User: An aspartate sits among small and hydrophobic residues on a strand of my target, the YtkA-like protein from Thiothrix. How does my 68-residue minibinder meet it?

Target sequence: MSTKWLTLILSLLLAGCYGSHTTVWERQQTSDKALYQAELTCATLPTVGVFQDCVLRLDNTPALPSDLLIAVDGGMPSHGHGLPTAPQAIPTGKPGEFRIDGLKYSMPGEWVLGFLLHSALVPSAQDKIVFWFTL

Starting binder: QNDRLEAPEFLRQHNQLRQETARLYFAGRYEESRQAFLRRLEFIYRHFLSEEEKESDADSFLGARAAQ

Backbone model:
């Protein structure tokens, strides 16, 4: 007669065992020239003073330039200041996937996070992806 | 237009400018850090944007160009 309790316990354990860090915060954006479709996912909500654990994913159809380089920048347009850190986009080894290392916000308000994409092999692949949000 | 940098050189100089902004910020020199950031936006404007993008007031990259 404990089967009902085991089922309830198992259901609760399964719900409690789910990791939520990969889907807490997500945004999608088209690059300015429409050359790229991008998704930015973070393990936590954007939070002042905490290093963000984020991944940028680019659609790789058509294939991305083999020498694609990404510069990260950002700031608060209404305050005229930038990110307090110097974040880097580090390839993870999966095509079009980059971990954003060193990302931190300094105050609440409206933020812009930009990715400047370029390639020496494919100069026409130059573009930028801009995410904006409030925290 | 002719000021656009090749990708490796752009990345190198942009990284130097970002590191300077961060250095000033963590040293507590906030106004100098803000001025360094504004110079970095000018660097992006001059060396990254196409001539068409430079002529557009609707270009909202980082928003800071429009706020200058």

Reply: That aspartate is Asp73, and the binder's His14, Arg40 and Ile44 gather around it. Binder helices 1 and 2 cover the surrounding strands and loops, with smaller contributions from helices 3 and 4. All structures and effects on binding here are computed, presumably reasonable guesses rather than measurements.

User: The first mutant combines T21A and F37Q. Binder Thr21, in helix 1, only grazes target Leu83, while Phe37, in helix 2, rests on target Gly80, His81 and Gly82. Is binding lost?

Reply: Yes, predicted binding declines sharply, and no reliable bound arrangement emerges. Losing the aromatic ring is the likelier cause, since glycines leave backbone exposed for a flat side chain to cover, but this mutant cannot separate the two substitutions. The starting design remains the parent, meaning the best design so far.

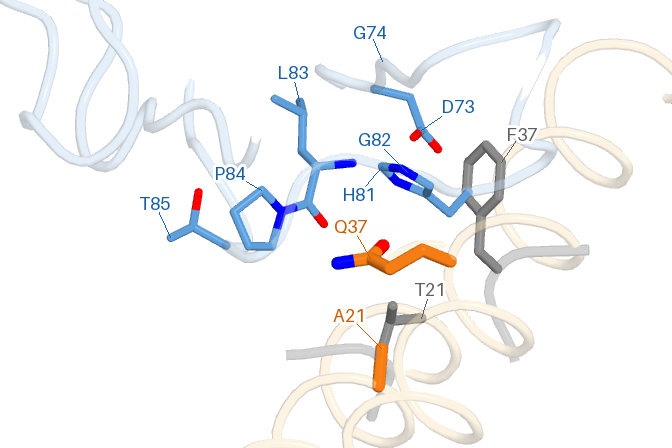
F37Q and T21A overlaid on the parent's pose near target His81, Gly82 and Leu83, with old side chains gray, new ones orange and target residues blue. Only one of the repeated predictions is pictured each time, with dashes for its possible hydrogen bonds; the text goes by what most predictions agree on, which may be fewer bonds.

User: Binder Arg40, in helix 2, lies against target Asp73 and forms a salt bridge with it. Does R40T make the binder less sticky?

Reply: Yes, it is predicted to be far less sticky, with no dependable placement on the target. Threonine is short and neutral, so it probably leaves the carboxylate without a countercharge.

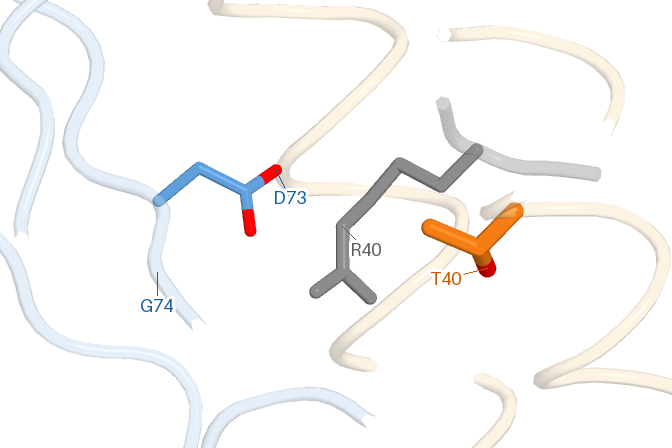
R40T superimposed on the parent's pose beside target Asp73 and Gly74.

User: F37L alone replaces the binder's ring over target Gly80, His81 and Gly82. How is the thermodynamic favourability of binding affected?

Reply: It goes down steeply in the prediction, and the binder's position becomes uncertain. Leucine is still hydrophobic, which suggests that this stretch needs the breadth or flatness of the ring as well.

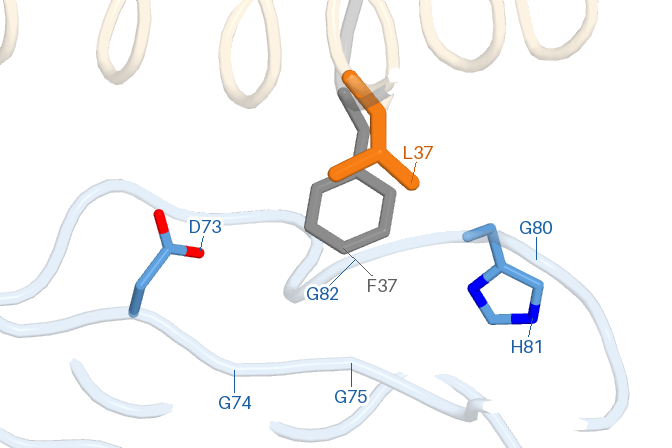
F37L set on the parent's pose, with target Gly80, His81 and Gly82.

User: Binder Phe48, in helix 2, touches target Leu116, Leu117, His118, Gln126 and Asp127, and makes a backbone hydrogen bond to Gln126. Evaluate F48V against the parent.

Reply: It probably underperforms by a wide margin, and no convincing complex is modelled. A small, branched valine presumably cannot span the neighbouring strands as phenylalanine does.

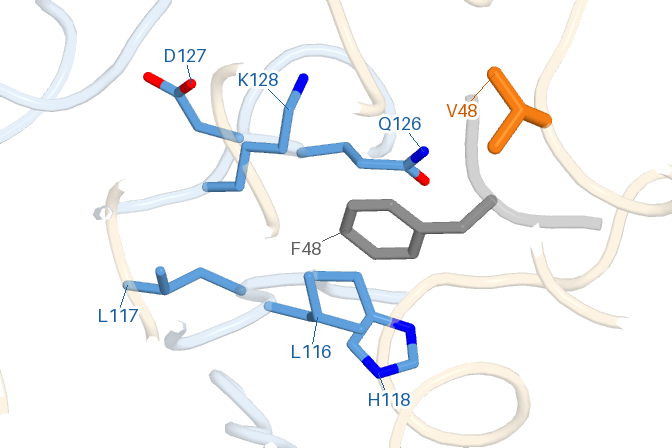
F48V placed on the parent's pose among target Leu116, His118, Gln126 and Asp127.

User: Binder Ala7, early in helix 1, sits against target His118, Ser119 and Ala120. Could A7P cost some grip?

Reply: No, the predicted grip tightens greatly, and A7P enters the parent. Proline touches the same three residues. Elsewhere, binder Asp59 leaves the like-charged target Asp32 but loses its salt bridge to Lys128, and binder Phe61 leaves target Val130. These contacts do not clearly explain the gain. Proline may steady the start of the helix, where its missing amide hydrogen costs little.

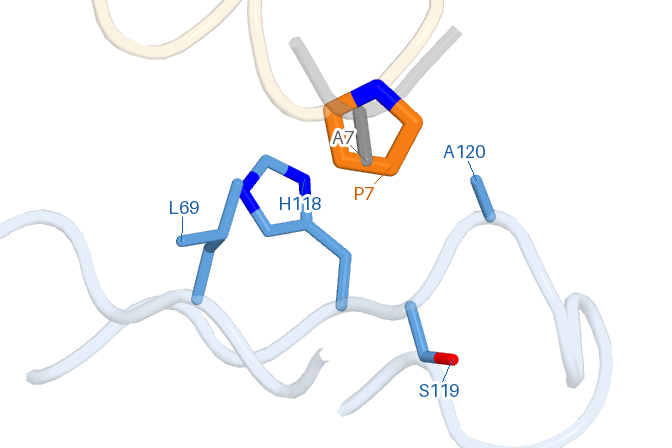
A7P beside target His118, Ser119 and Ala120.

User: On this new parent, is binding lost with R40T, which removes the arginine facing target Asp73?

Reply: Yes, predicted binding declines severely, leaving no trustworthy pose. Binder Pro7 apparently cannot compensate for the missing charge pair.

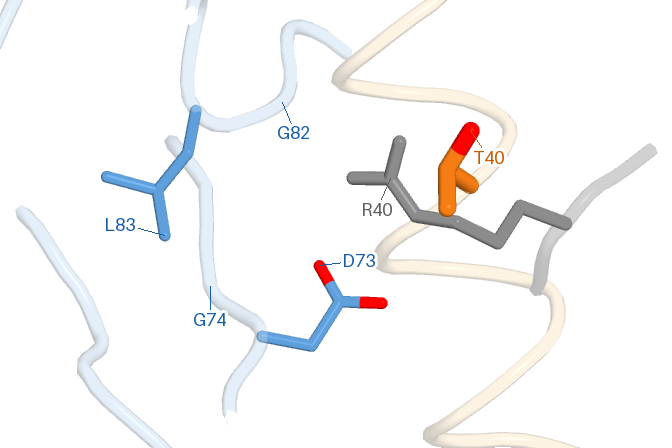
R40T overlaid on the parent's pose near target Asp73, Gly74, Gly82 and Leu83.

User: Binder Arg65, in helix 4, has no lasting contact with the target. Is the R65L mutant less sticky?

Reply: No, it is predicted to be stickier, and it becomes the parent. Leu65 settles on target Gly74, Gly75 and Val112. Binder Phe61 also gains contact with target Lys128 and Val130, and binder Ala64 with target Trp132. A nonpolar side chain likely suits this patch and helps seat helix 4.

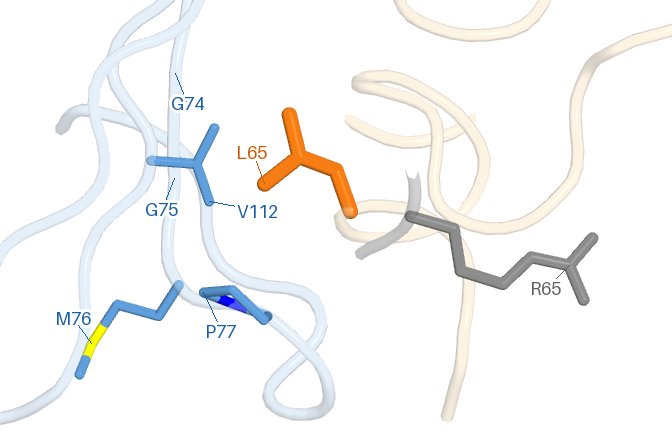
R65L near target Gly74, Gly75 and Val112, with the old binder laid onto the new pose.

User: With Leu65 in place, how does R40T, opposite target Asp73, affect the favourability of binding?

Reply: Computed favourability again drops a long way, and the binder finds no definite position. The same result in three backgrounds suggests that the interface depends on this salt bridge.

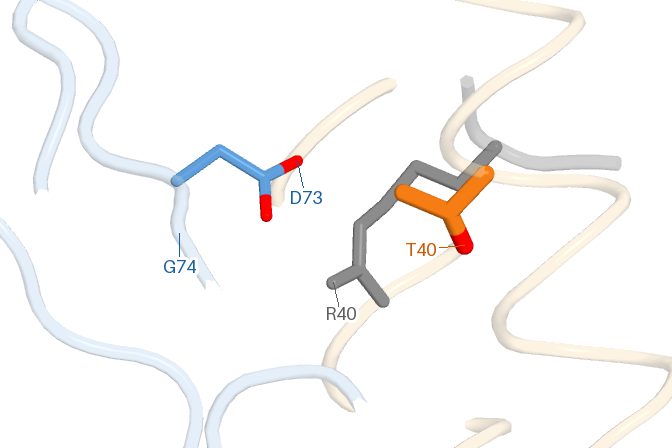
R40T on the parent's pose, next to target Asp73 and Gly74.

User: Binder Phe10, in helix 1, leans on target Leu116 and His118, while Ala64, in helix 4, meets target Trp132. Evaluate F10N together with A64G.

Reply: The pair probably falls far short of the parent, and no credible bound structure appears. Asparagine gives up hydrophobic surface, while glycine removes a methyl group and tends to loosen helices. Either or both could be responsible.

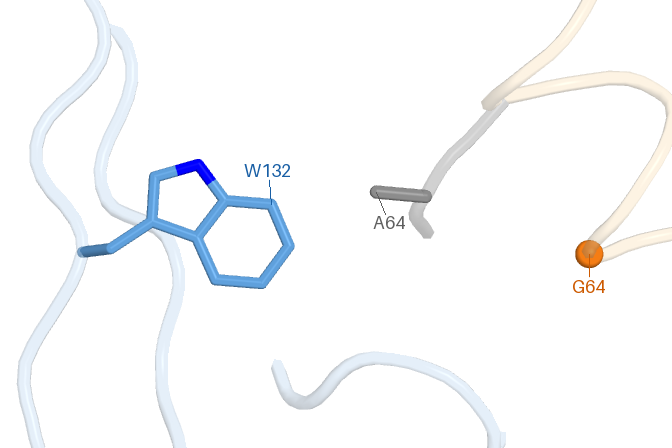
A64G superimposed on the parent's pose beside target Trp132.

User: Binder Pro8, in helix 1, contacts target Leu69. Could P8A loosen the grip?

Reply: No, the predicted grip stays about as before, so the parent is unchanged. Ala8 only brushes Leu69, which suggests that this contact contributes little.

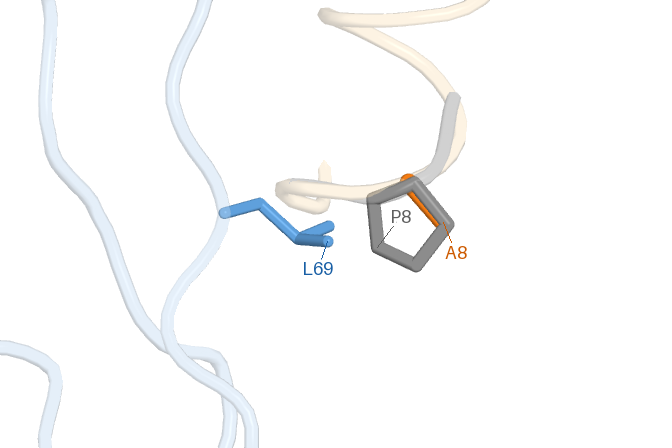
P8A next to target Leu69.

User: Binder His14, in helix 1, touches target Ala71 and Asp73 and hydrogen bonds to the latter. Is binding lost with H14Y?

Reply: Yes, predicted binding declines greatly. Tyrosine keeps those contacts and adds a hydrogen bond to the backbone of target Val72, while binder Ala64 and Gln68 pick up contacts too. However, binder Arg18 loses its own bond to Val72, and binder Pro8 and Phe10 part from target Leu69 and Leu116, respectively. The larger ring may push helix 1 out of position.

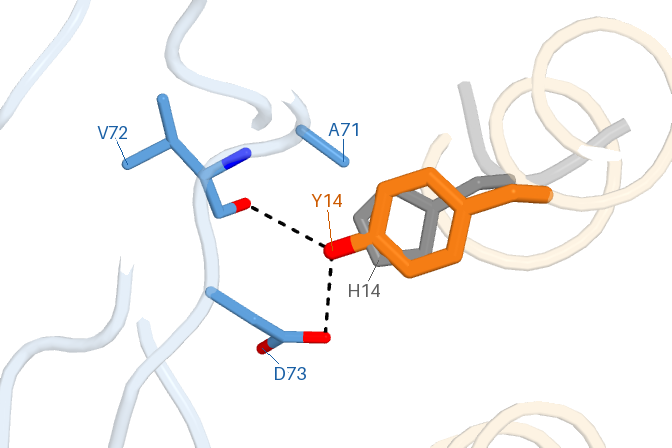
H14Y with target Ala71, Val72 and Asp73.

User: The next mutant pairs P8A, beside target Leu69, with F26Q, replacing a helix 1 ring that rests on target Thr85. Does the binder become less sticky?

Reply: No, it is modelled as stickier, and both substitutions carry forward. Gln26 hydrogen bonds to the backbone of target Pro84, while Ala8 hardly reaches Leu69. Binder Glu53 gains a salt bridge to target Lys33, and binder Phe61 loses touch with target Leu116. Since P8A alone is about neutral, F26Q probably supplies the gain, perhaps by giving the loop's backbone a polar partner.

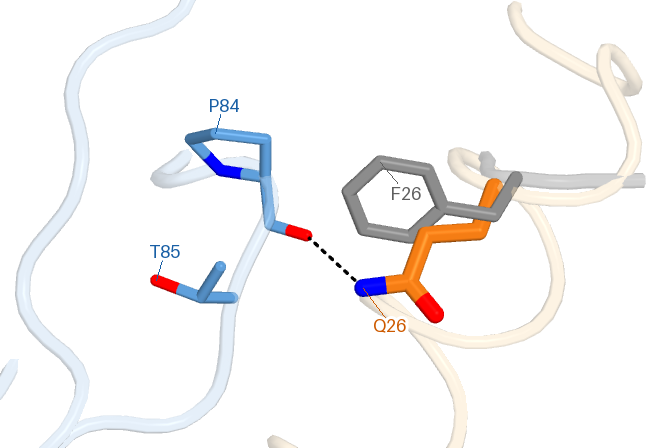
F26Q beside target Pro84 and Thr85.

User: Binder Phe10 contacts target Leu116 and His118, and binder Leu65 now covers target Gly74, Gly75, Pro77 and Val112. How do F10Y and L65M together affect the favourability of binding?

Reply: It is predicted to go down sharply. Tyr10 keeps only His118, and Met65 only Gly74 and Val112. Among other shifts, binder Asn15 loses its hydrogen bond to target Gln88. The added hydroxyl may suit a hydrophobic spot poorly, and flexible methionine may fit less snugly, but neither is tested alone.

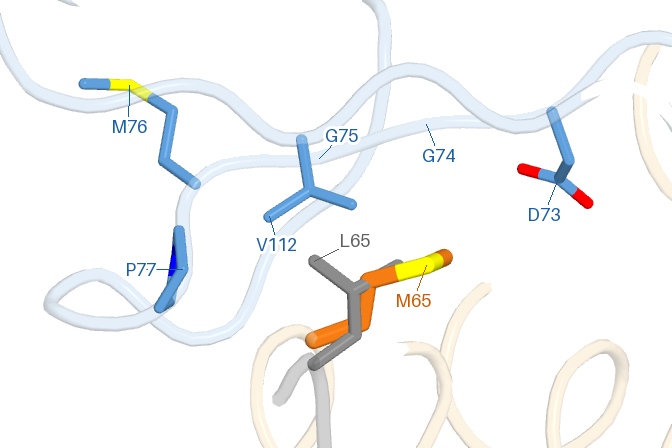
L65M among target Gly74, Gly75, Pro77 and Val112.

User: Binder Phe61, in helix 4, lies across target Asp73, Gly74, Val112, Gly114, Lys128 and Val130. Evaluate F61D against the parent.

Reply: It probably underperforms. Asp61 makes no stable contact, and the losses elsewhere include binder Leu65's contact with target Gly75. A short, charged side chain likely leaves the valines uncovered and may be repelled by Asp73.

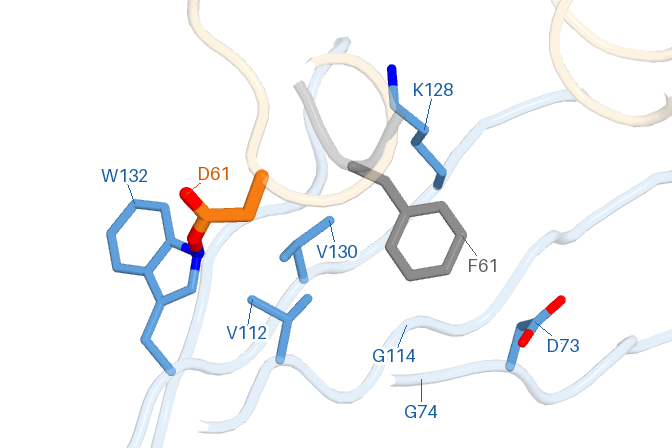
F61D with target Asp73, Val112, Gly114, Lys128 and Val130.

User: Binder Pro7 nestles against target His118, Ser119 and Ala120. Could P7V cost some grip?

Reply: Yes, the predicted grip loosens a great deal. Valine keeps His118 and Ala120 but not Ser119, and binder Asn15 and Gln26 lose their hydrogen bonds to the target. With both alanine and valine trailing proline, its constrained backbone seems more important than hydrophobic bulk.

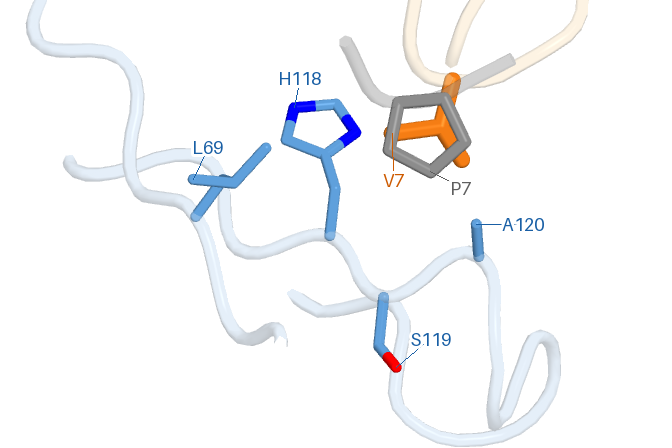
P7V near target Leu69, His118, Ser119 and Ala120.

User: In this parent, binder Ile44, in helix 2, touches target Leu116. Is binding lost with I44V?

Reply: Yes, predicted binding declines steeply. Valine still reaches Leu116, although binder Phe48 loses contact with target Lys128. The contacts do not account for so large a drop. The missing carbon may support packing within the binder.

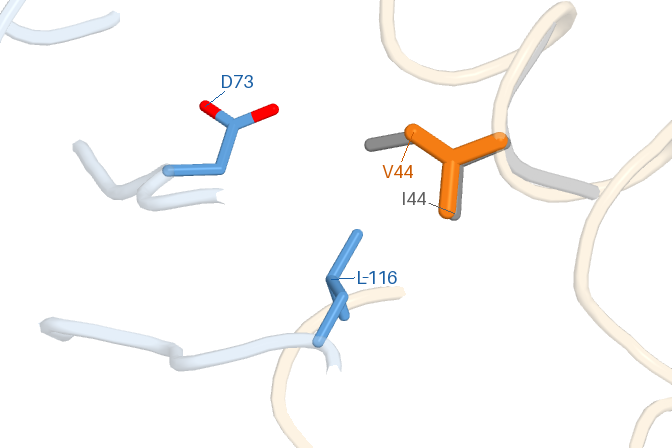
I44V beside target Asp73 and Leu116.

User: Binder Ser50, in the loop after helix 2, just skims target Lys33 and Gln126. Does S50G make the binder less sticky?

Reply: Yes, it is expected to be less sticky. Gly50 has no persistent contact. Binder Phe48 gains a backbone hydrogen bond to target Gln126 but slips off Asp127 and Lys128, and binder Glu53 no longer lies against target Lys33. Glycine may make the loop too flexible to hold these neighbours in place.

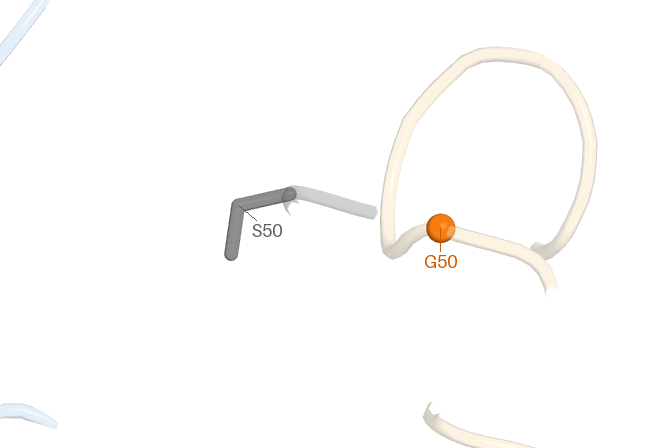
S50G, with the old binder laid onto the new pose.

User: Which design comes out best overall?

Reply: The one carrying A7P, P8A, F26Q and R65L. It is predicted to bind far better than the start, and its interface is modelled with confidence.

Final sequence: QNDRLEPAEFLRQHNQLRQETARLYQAGRYEESRQAFLRRLEFIYRHFLSEEEKESDADSFLGALAAQ

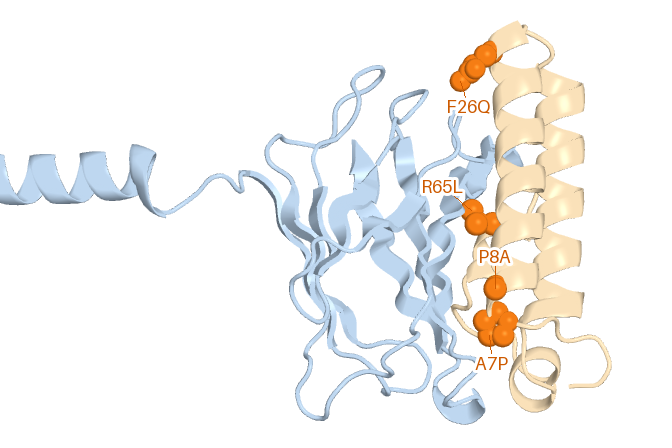
The whole final complex, with the target pale blue, the binder pale orange and side chains that differ from the start as orange spheres.

User: What does this target want from a binder?

Reply: The predictions favour a polar centre surrounded by closely fitted hydrophobic side chains. At the centre, target Asp73 takes a positive charge from binder Arg40 and a hydrogen bond from binder His14. Around it, the binder does best with aromatic rings: Phe37 over target Gly80 to Gly82, Phe48 by target Leu116 and His118, and Phe61 across target Val112 and Val130. Binder Ile44 and Leu65 supply aliphatic packing. Phe10 probably matters too, though it is only changed alongside other residues.

At the binder's edges, the predictions favour proline at position 7, serine over glycine at 50 and probably glutamine at 26, while position 8 accepts proline or alanine. They disfavour threonine in place of Arg40, smaller side chains at 37, 44 or 48, a bulky tyrosine at 14 and a negative charge at 61.